# Side-chain requirements of a nanobody against a DUF2442 protein

The site considered here, on a bacterial DUF2442 domain-containing protein, is largely polar. Its strands and loops present carboxylates interspersed with histidines, arginines and a few hydrophobic side chains, and a binder must compensate each polar group it covers for the water displaced. All structures and changes in binding described here come from computation, not experiment.

Target sequence: MVTGTKQRIEKMKVKRYKIQHSIDEYTFPKEAYIHDVTFDEKYMHVELTDERVISIPLMWIPTLYNAPGENRRKFEISQDRRMIIWDPEKSGINDEINVVDYLGPTRADAETGSVVYTPYAAGKQVAEAKTKKKKN

Starting nanobody: QVQLVESGGGLVQAGGSLRLSCGASGTTISDYAMGWYRQASGKQRELVASISHQGSPYYADSVKGRFTISRDNAKNTVYLQMNSLKPEDTAVYYCKASRFADGEFERYWGQGTQVTVSS

Predicted complex (target, then binder):
Amino acid sequence: MVTGTKQRIEKMKVKRYKIQHSIDEYTFPKEAYIHDVTFDEKYMHVELTDERVISIPLMWIPTLYNAPGENRRKFEISQDRRMIIWDPEKSGINDEINVVDYLGPTRADAETGSVVYTPYAAGKQVAEAKTKKKKN
Amino acid sequence: QVQLVESGGGLVQAGGSLRLSCGASGTTISDYAMGWYRQASGKQRELVASISHQGSPYYADSVKGRFTISRDNAKNTVYLQMNSLKPEDTAVYYCKASRFADGEFERYWGQGTQVTVSS
């Protein structure tokens, strides 16, 4: 007797689960705007106006990581609330941070799959457009 | 122990003005970011205005140019000046205080004050 009895795989019914909430009851993020910025020894904590909080490791941002804690706190928030800006004359830090750069996965190069850190944070220049002292 | 108490709400005709106050007790607000949120009946609570602990203000597009947030750390109070009020501004207005300190993110909400704008 042939032992190869054909066993039918019974087609399983698809289980249906009741939708617990409609999509309209969910809140999704919109544009990111900075509400406030604070620091501890290891992180920069950015509270957004939509109540999200992101904690960014200071070691990711060499200008901040290597700066004294009191100098990190000498920032300004840009008028459009998208950027954190340090004036090197006031803080010794020459950098600015765009919050959007830290809200997703790393900025990967989609063609290579590599992670690319944007050199904007390398401190090559300081945007002064949001300082309180405006030149004529 | 931290308590926020809103005041200054009420009934006002369209085009009118109100000034809301949020008095804090149990802490000083100087290290807190402060915000005003509102919730209309049947809607989600939304940001109206915020002010960082350093005094940098932000406004929702729907109120920009009509509302002004300010803080008086000496009086432990945050204000919302509301001008050119519209019926769409009708809501309960809530004060929020937030701070990251000692490894914790603190959030406090007031109980709210009703603002009603009649046409």

Numbering is sequential along each chain and follows no antibody scheme. Each variant is compared with its template, the best design up to that point.

## The CDR3 phenylalanines and CDR2

With F100S+F105V in CDR3, the predicted verdict is weaker binding. In the template, Phe100 rests on target Asp40 and His45, and Phe105 on target Glu47 and Val53. The variant cannot be placed reliably. Shrinking both rings probably removes useful buried surface, although their contributions cannot be separated.

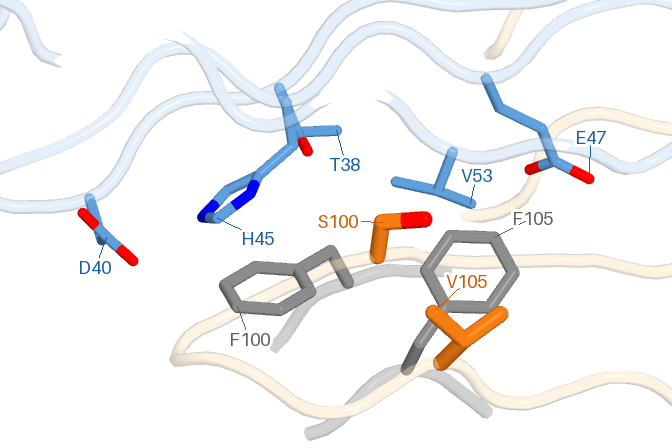
F100S+F105V near target Asp40, His45, Glu47 and Val53, with old side chains gray, new ones orange and target residues blue. Here and below, any dashes link polar atoms that lie close in one sampled model; the text follows the consensus of the predictions, so the two can differ.

Between H53S+F105L+E106P and the template, the predicted advantage lies with the template. His53 of CDR2 lies against target Asp36 and hydrogen-bonds to it through both backbone and side chain, whereas Glu106 of CDR3 has no lasting partner. No dependable pose emerges. The missing imidazole, the loss of the Phe105 ring or proline's backbone constraint could each be responsible.

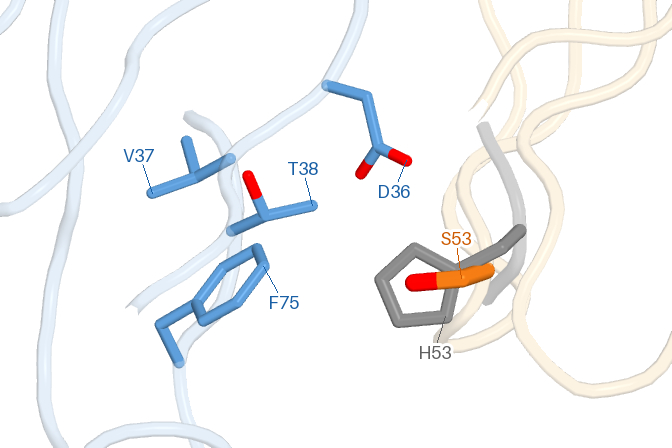
H53S beside target Asp36, Thr38 and Phe75.

As a result of M34V+P57G+Y58F, predicted affinity is essentially neither gained nor lost, and the template is retained. CDR1 position 34 only grazes target His35 with either side chain. In CDR2, Gly57 gives up proline's marginal contact with target Arg81, and Phe58 merely brushes Arg81 where tyrosine packs against it and target Tyr33. These contacts seem to have some latitude.

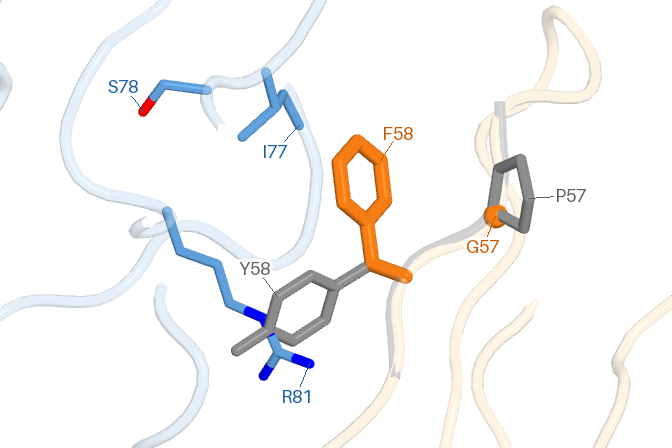
Y58F+P57G near target Ile77 and Arg81, with the old binder laid onto the new pose.

Binding is predicted to worsen with H53T+P57Q, both in CDR2. The variant's placement is uncertain, but threonine probably cannot reproduce the imidazole's fit against target Asp36. Glutamine in place of Pro57, at the edge of target Arg81, may also loosen the loop.

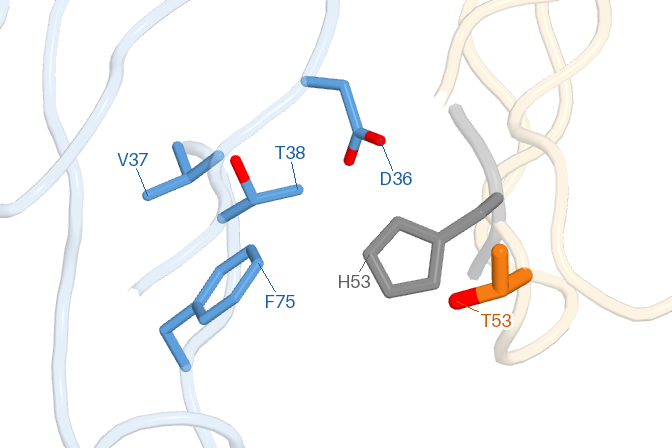
H53T beside target Asp36, Val37 and Thr38.

The template also holds the computed advantage over H53T+E106R, which yields no trustworthy pose. Since binder Glu106 has no steady contact to lose, suspicion again falls on the bond between His53 and target Asp36, though His53 is never mutated alone.

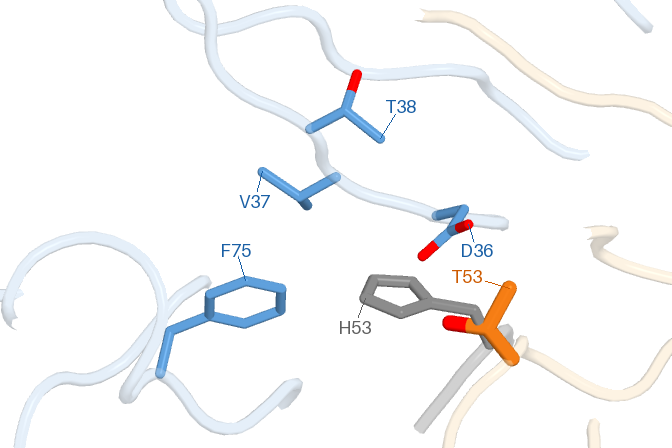
H53T, from H53T+E106R, near target Asp36 and Phe75.

## Around target His35 and Arg81

Predicted affinity is gained through S52T in CDR2, and this variant becomes the template. Ser52 lightly touches target His35, Asp36, Ile77 and Arg81, whereas threonine packs against Asp36. The binder's Pro57 backbone also gains a hydrogen bond to target Arg81, and its Arg107 a salt bridge to target Glu51. The added methyl group may settle the loop and adjust the wider pose.

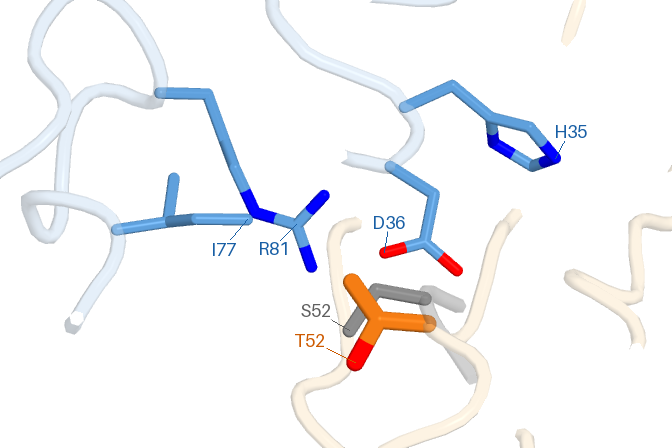
S52T among target His35, Asp36, Ile77 and Arg81.

For S50W in CDR2, the computed verdict is much weaker binding. Ser50 sits against target His35 and hydrogen-bonds to it. The variant has no credible pose, plausibly because an indole cannot fit in a space suited to a hydroxyl.

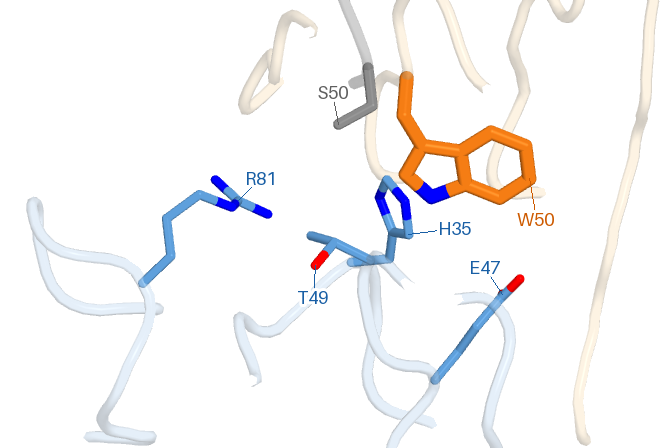
S50W near target His35, Glu47, Thr49 and Arg81.

Against P57D+Y58R+R107T, the template is predicted to bind far better. Its Pro57 backbone bonds to target Arg81, Tyr58 packs on target Thr49 and Arg81, and Arg107 of CDR3 grips target Glu51 through a salt bridge and a hydrogen bond to its backbone. The variant's pose is unresolved. Removing that ion pair and placing a positive charge beside Arg81 are both likely costs.

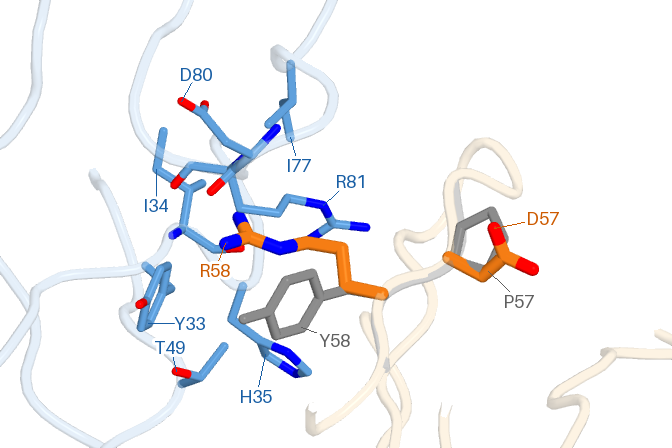
P57D+Y58R near target Tyr33, Thr49 and Arg81, with the variant laid onto the template's pose.

## The CDR3 face and its CDR2 neighbours

Much predicted affinity is lost through F100R in CDR3. Phe100 covers target His45, and the arginine variant cannot be positioned with confidence. Although target Asp40 is nearby, a flexible cation appears to be a poor substitute for a ring here.

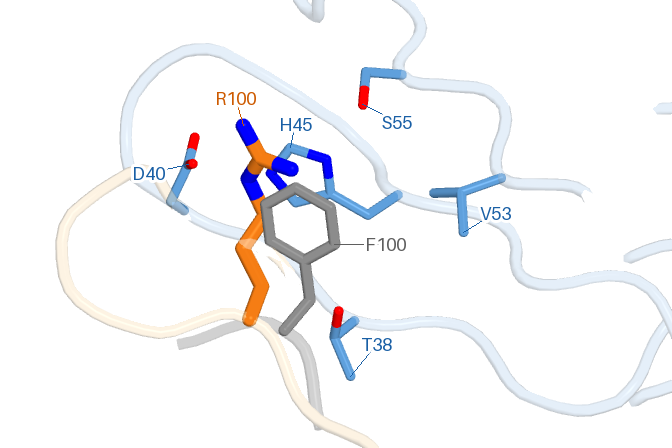
F100R near target Asp40, His45 and Val53.

Modelled binding worsens sharply with S98N in CDR3. Ser98 hydrogen-bonds to target Glu47, while the variant finds no convincing pose. Asparagine can also donate hydrogen bonds, so the difficulty is probably size or geometry.

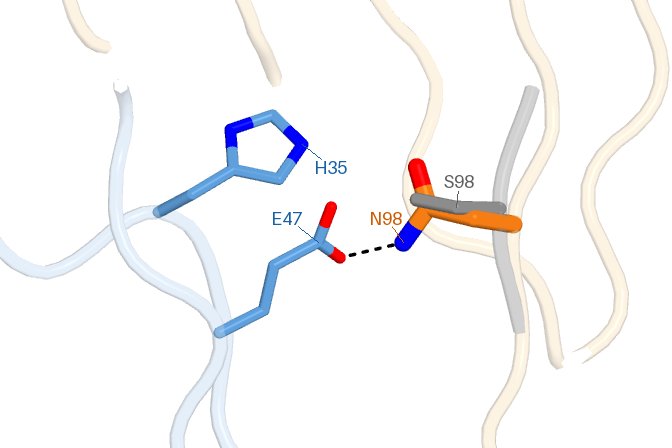
S98N beside target His35 and Glu47.

The prediction strongly favors the template over Y58F+S98R+F100L, for which no reliable complex forms. The mutations alter the binder's packing on target Thr49 and Arg81, its hydroxyl bond to Glu47 and its ring on His45. Because Phe58 was tolerated in an earlier combination, crowding by Arg98 and the loss of Phe100 are the likelier causes.

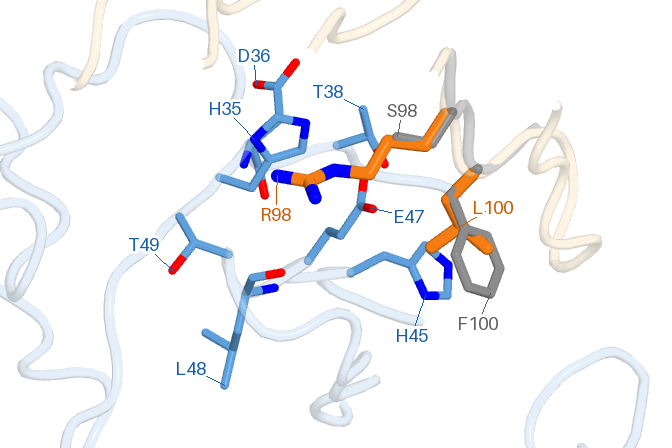
S98R+F100L near target His35, His45 and Glu47, with the variant laid onto the template's pose.

Y58R alone, in CDR2, causes a large loss of predicted affinity and leaves the pose undetermined. It removes the ring lying on target Thr49 and Arg81 and may add repulsion from Arg81. This mutation could by itself account for the earlier result with P57D+Y58R+R107T.

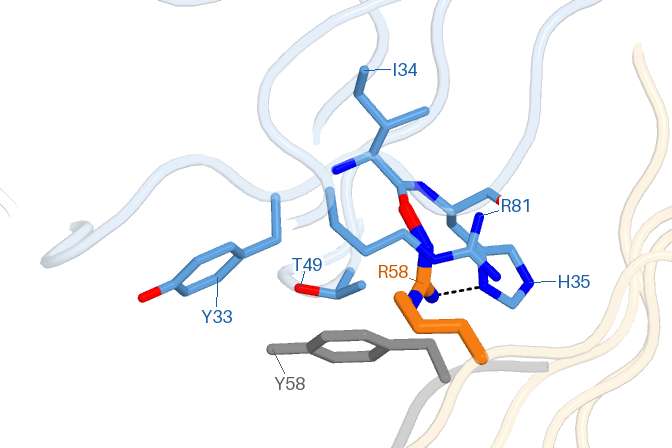
Y58R near target Tyr33, Thr49 and Arg81.

The predicted verdict on F105N in CDR3 is weaker binding. Phe105 packs on target Glu47 and Val53, and the variant's position is doubtful. A small polar amide is presumably poor cover for the valine.

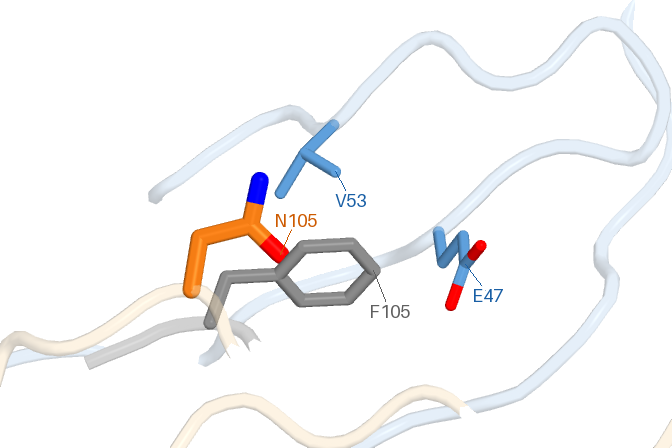
F105N beside target Glu47 and Val53.

Between I51L+F100W+F105I and the template, the predicted advantage goes to the variant, which is carried forward. In CDR3, Trp100 keeps the packing on target His45, adds a hydrogen bond to it and reaches target Val53, while Ile105 preserves the contacts with Glu47 and Val53. CDR2 position 51 only skims target His35, before and after.

Elsewhere, binder Arg107 gains a salt bridge to target Glu47, while Ser50 loses its packing on His35, Pro57 its bond to Arg81 and Tyr58 its contact with Thr49. The indole, both a ring and a donor, is an attractive explanation, but no variant isolates it.

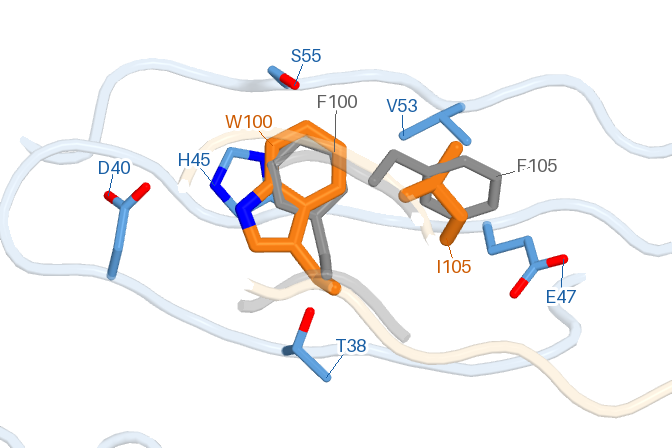
F100W+F105I against target His45, Glu47 and Val53.

## CDR2 and the base of CDR3

Predicted affinity falls steeply as a result of T52Y+P57Q+R107K. In the template, Thr52 packs on target Asp36, Pro57 grazes Arg81, and Arg107 engages both Glu47 and Glu51. No secure pose is obtained. Tyrosine may overfill position 52, and lysine keeps arginine's charge without its broad hydrogen-bonding head.

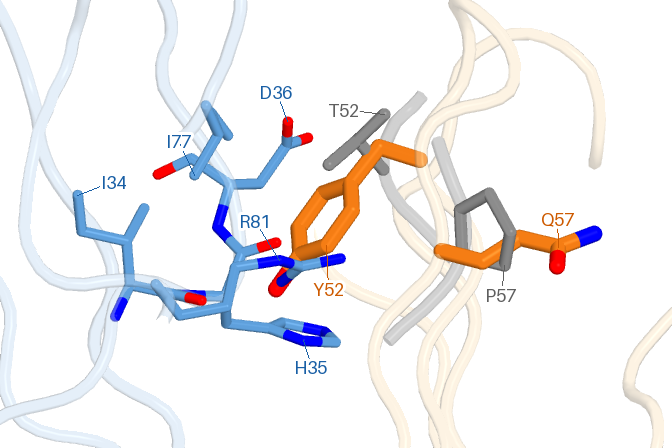
T52Y+P57Q near target His35, Asp36 and Arg81, with the variant laid onto the template's pose.

Binding is predicted to improve with T52S+E106Q, which becomes the template. Restoring serine in CDR2 trades the packing on target Asp36 for light contacts with His35, Asp36, Ile77 and Arg81, and CDR3 position 106 still has no steady partner. These contacts do not explain the gain. Removing a negative charge near an acidic surface may help, but the two mutations are not tested separately in this template.

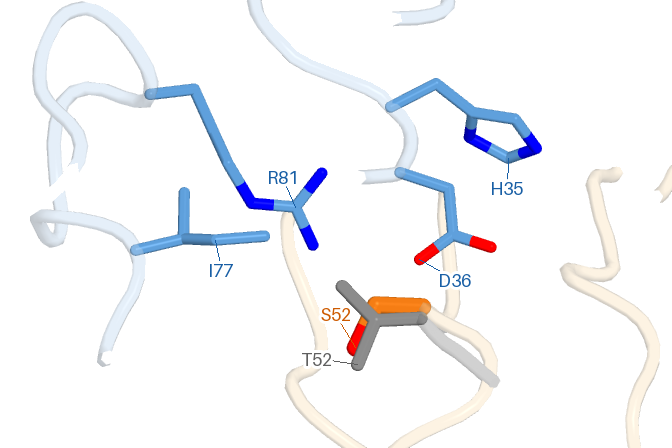
T52S among target His35, Asp36, Ile77 and Arg81.

Compared with S50Y in CDR2, the template has a large predicted advantage and is retained. Ser50 now hydrogen-bonds to target His35 and Arg81, while the variant cannot be reliably located on the target. As with tryptophan, the ring probably crowds the site, even though tyrosine keeps a hydroxyl.

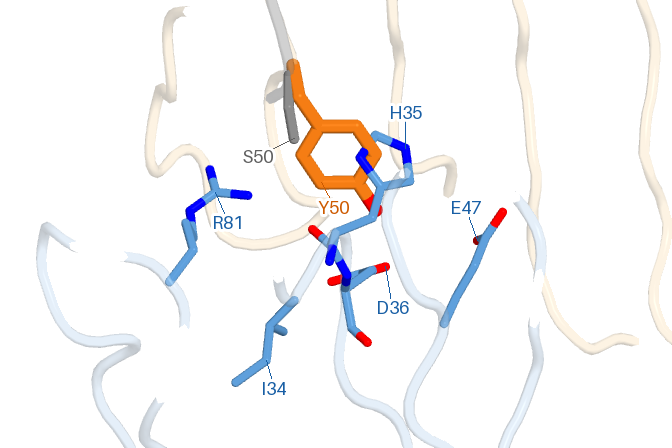
S50Y near target His35, Glu47 and Arg81, with the variant laid onto the template's pose.

## Requirements of the site

The best design carries I51L+F100W+F105I+E106Q relative to the start. It is predicted to bind far better, and its modelled interface is moderately confident.

Its sequence: QVQLVESGGGLVQAGGSLRLSCGASGTTISDYAMGWYRQASGKQRELVASLSHQGSPYYADSVKGRFTISRDNAKNTVYLQMNSLKPEDTAVYYCKASRWADGEIQRYWGQGTQVTVSS

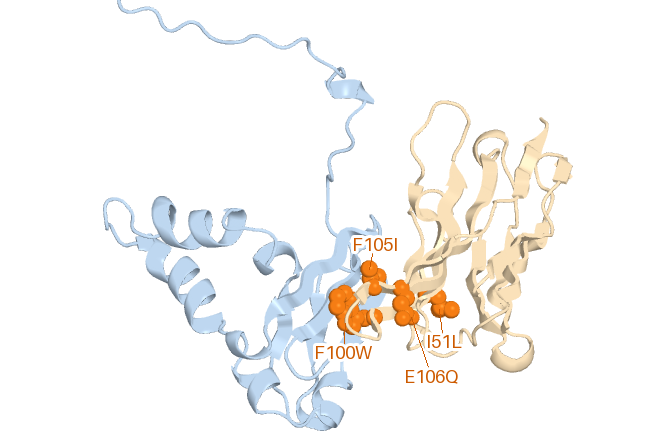
The whole final complex, with the target pale blue, the binder pale orange and side chains that differ from the start as orange spheres.

The predictions favor a binder with a large aromatic at position 100, such as tryptophan, over target His45 and Val53, and a hydrophobic neighbour at 105, with isoleucine serving alongside tryptophan. They favor small hydroxyls at binder positions 50 and 98, facing target His35 and Glu47, serine or threonine at 52, and an aromatic at 58 beside target Arg81. Binder His53 against target Asp36, and Arg107 against Glu47 and Glu51, appear worth keeping, although both are altered only in combinations. The binder's Lys96 salt bridge to Glu47, and its framework contacts with Thr49 (Tyr37, Leu47) and Glu51 (Arg45, Trp109), complete much of the interface but remain untested.

The predictions disfavor bulky rings at binder position 50, larger residues at 98, a polar amide at 105 and arginine at 58 or 100. Despite the site's acidity, positive charge does not appear to replace a well-fitted ring or hydroxyl.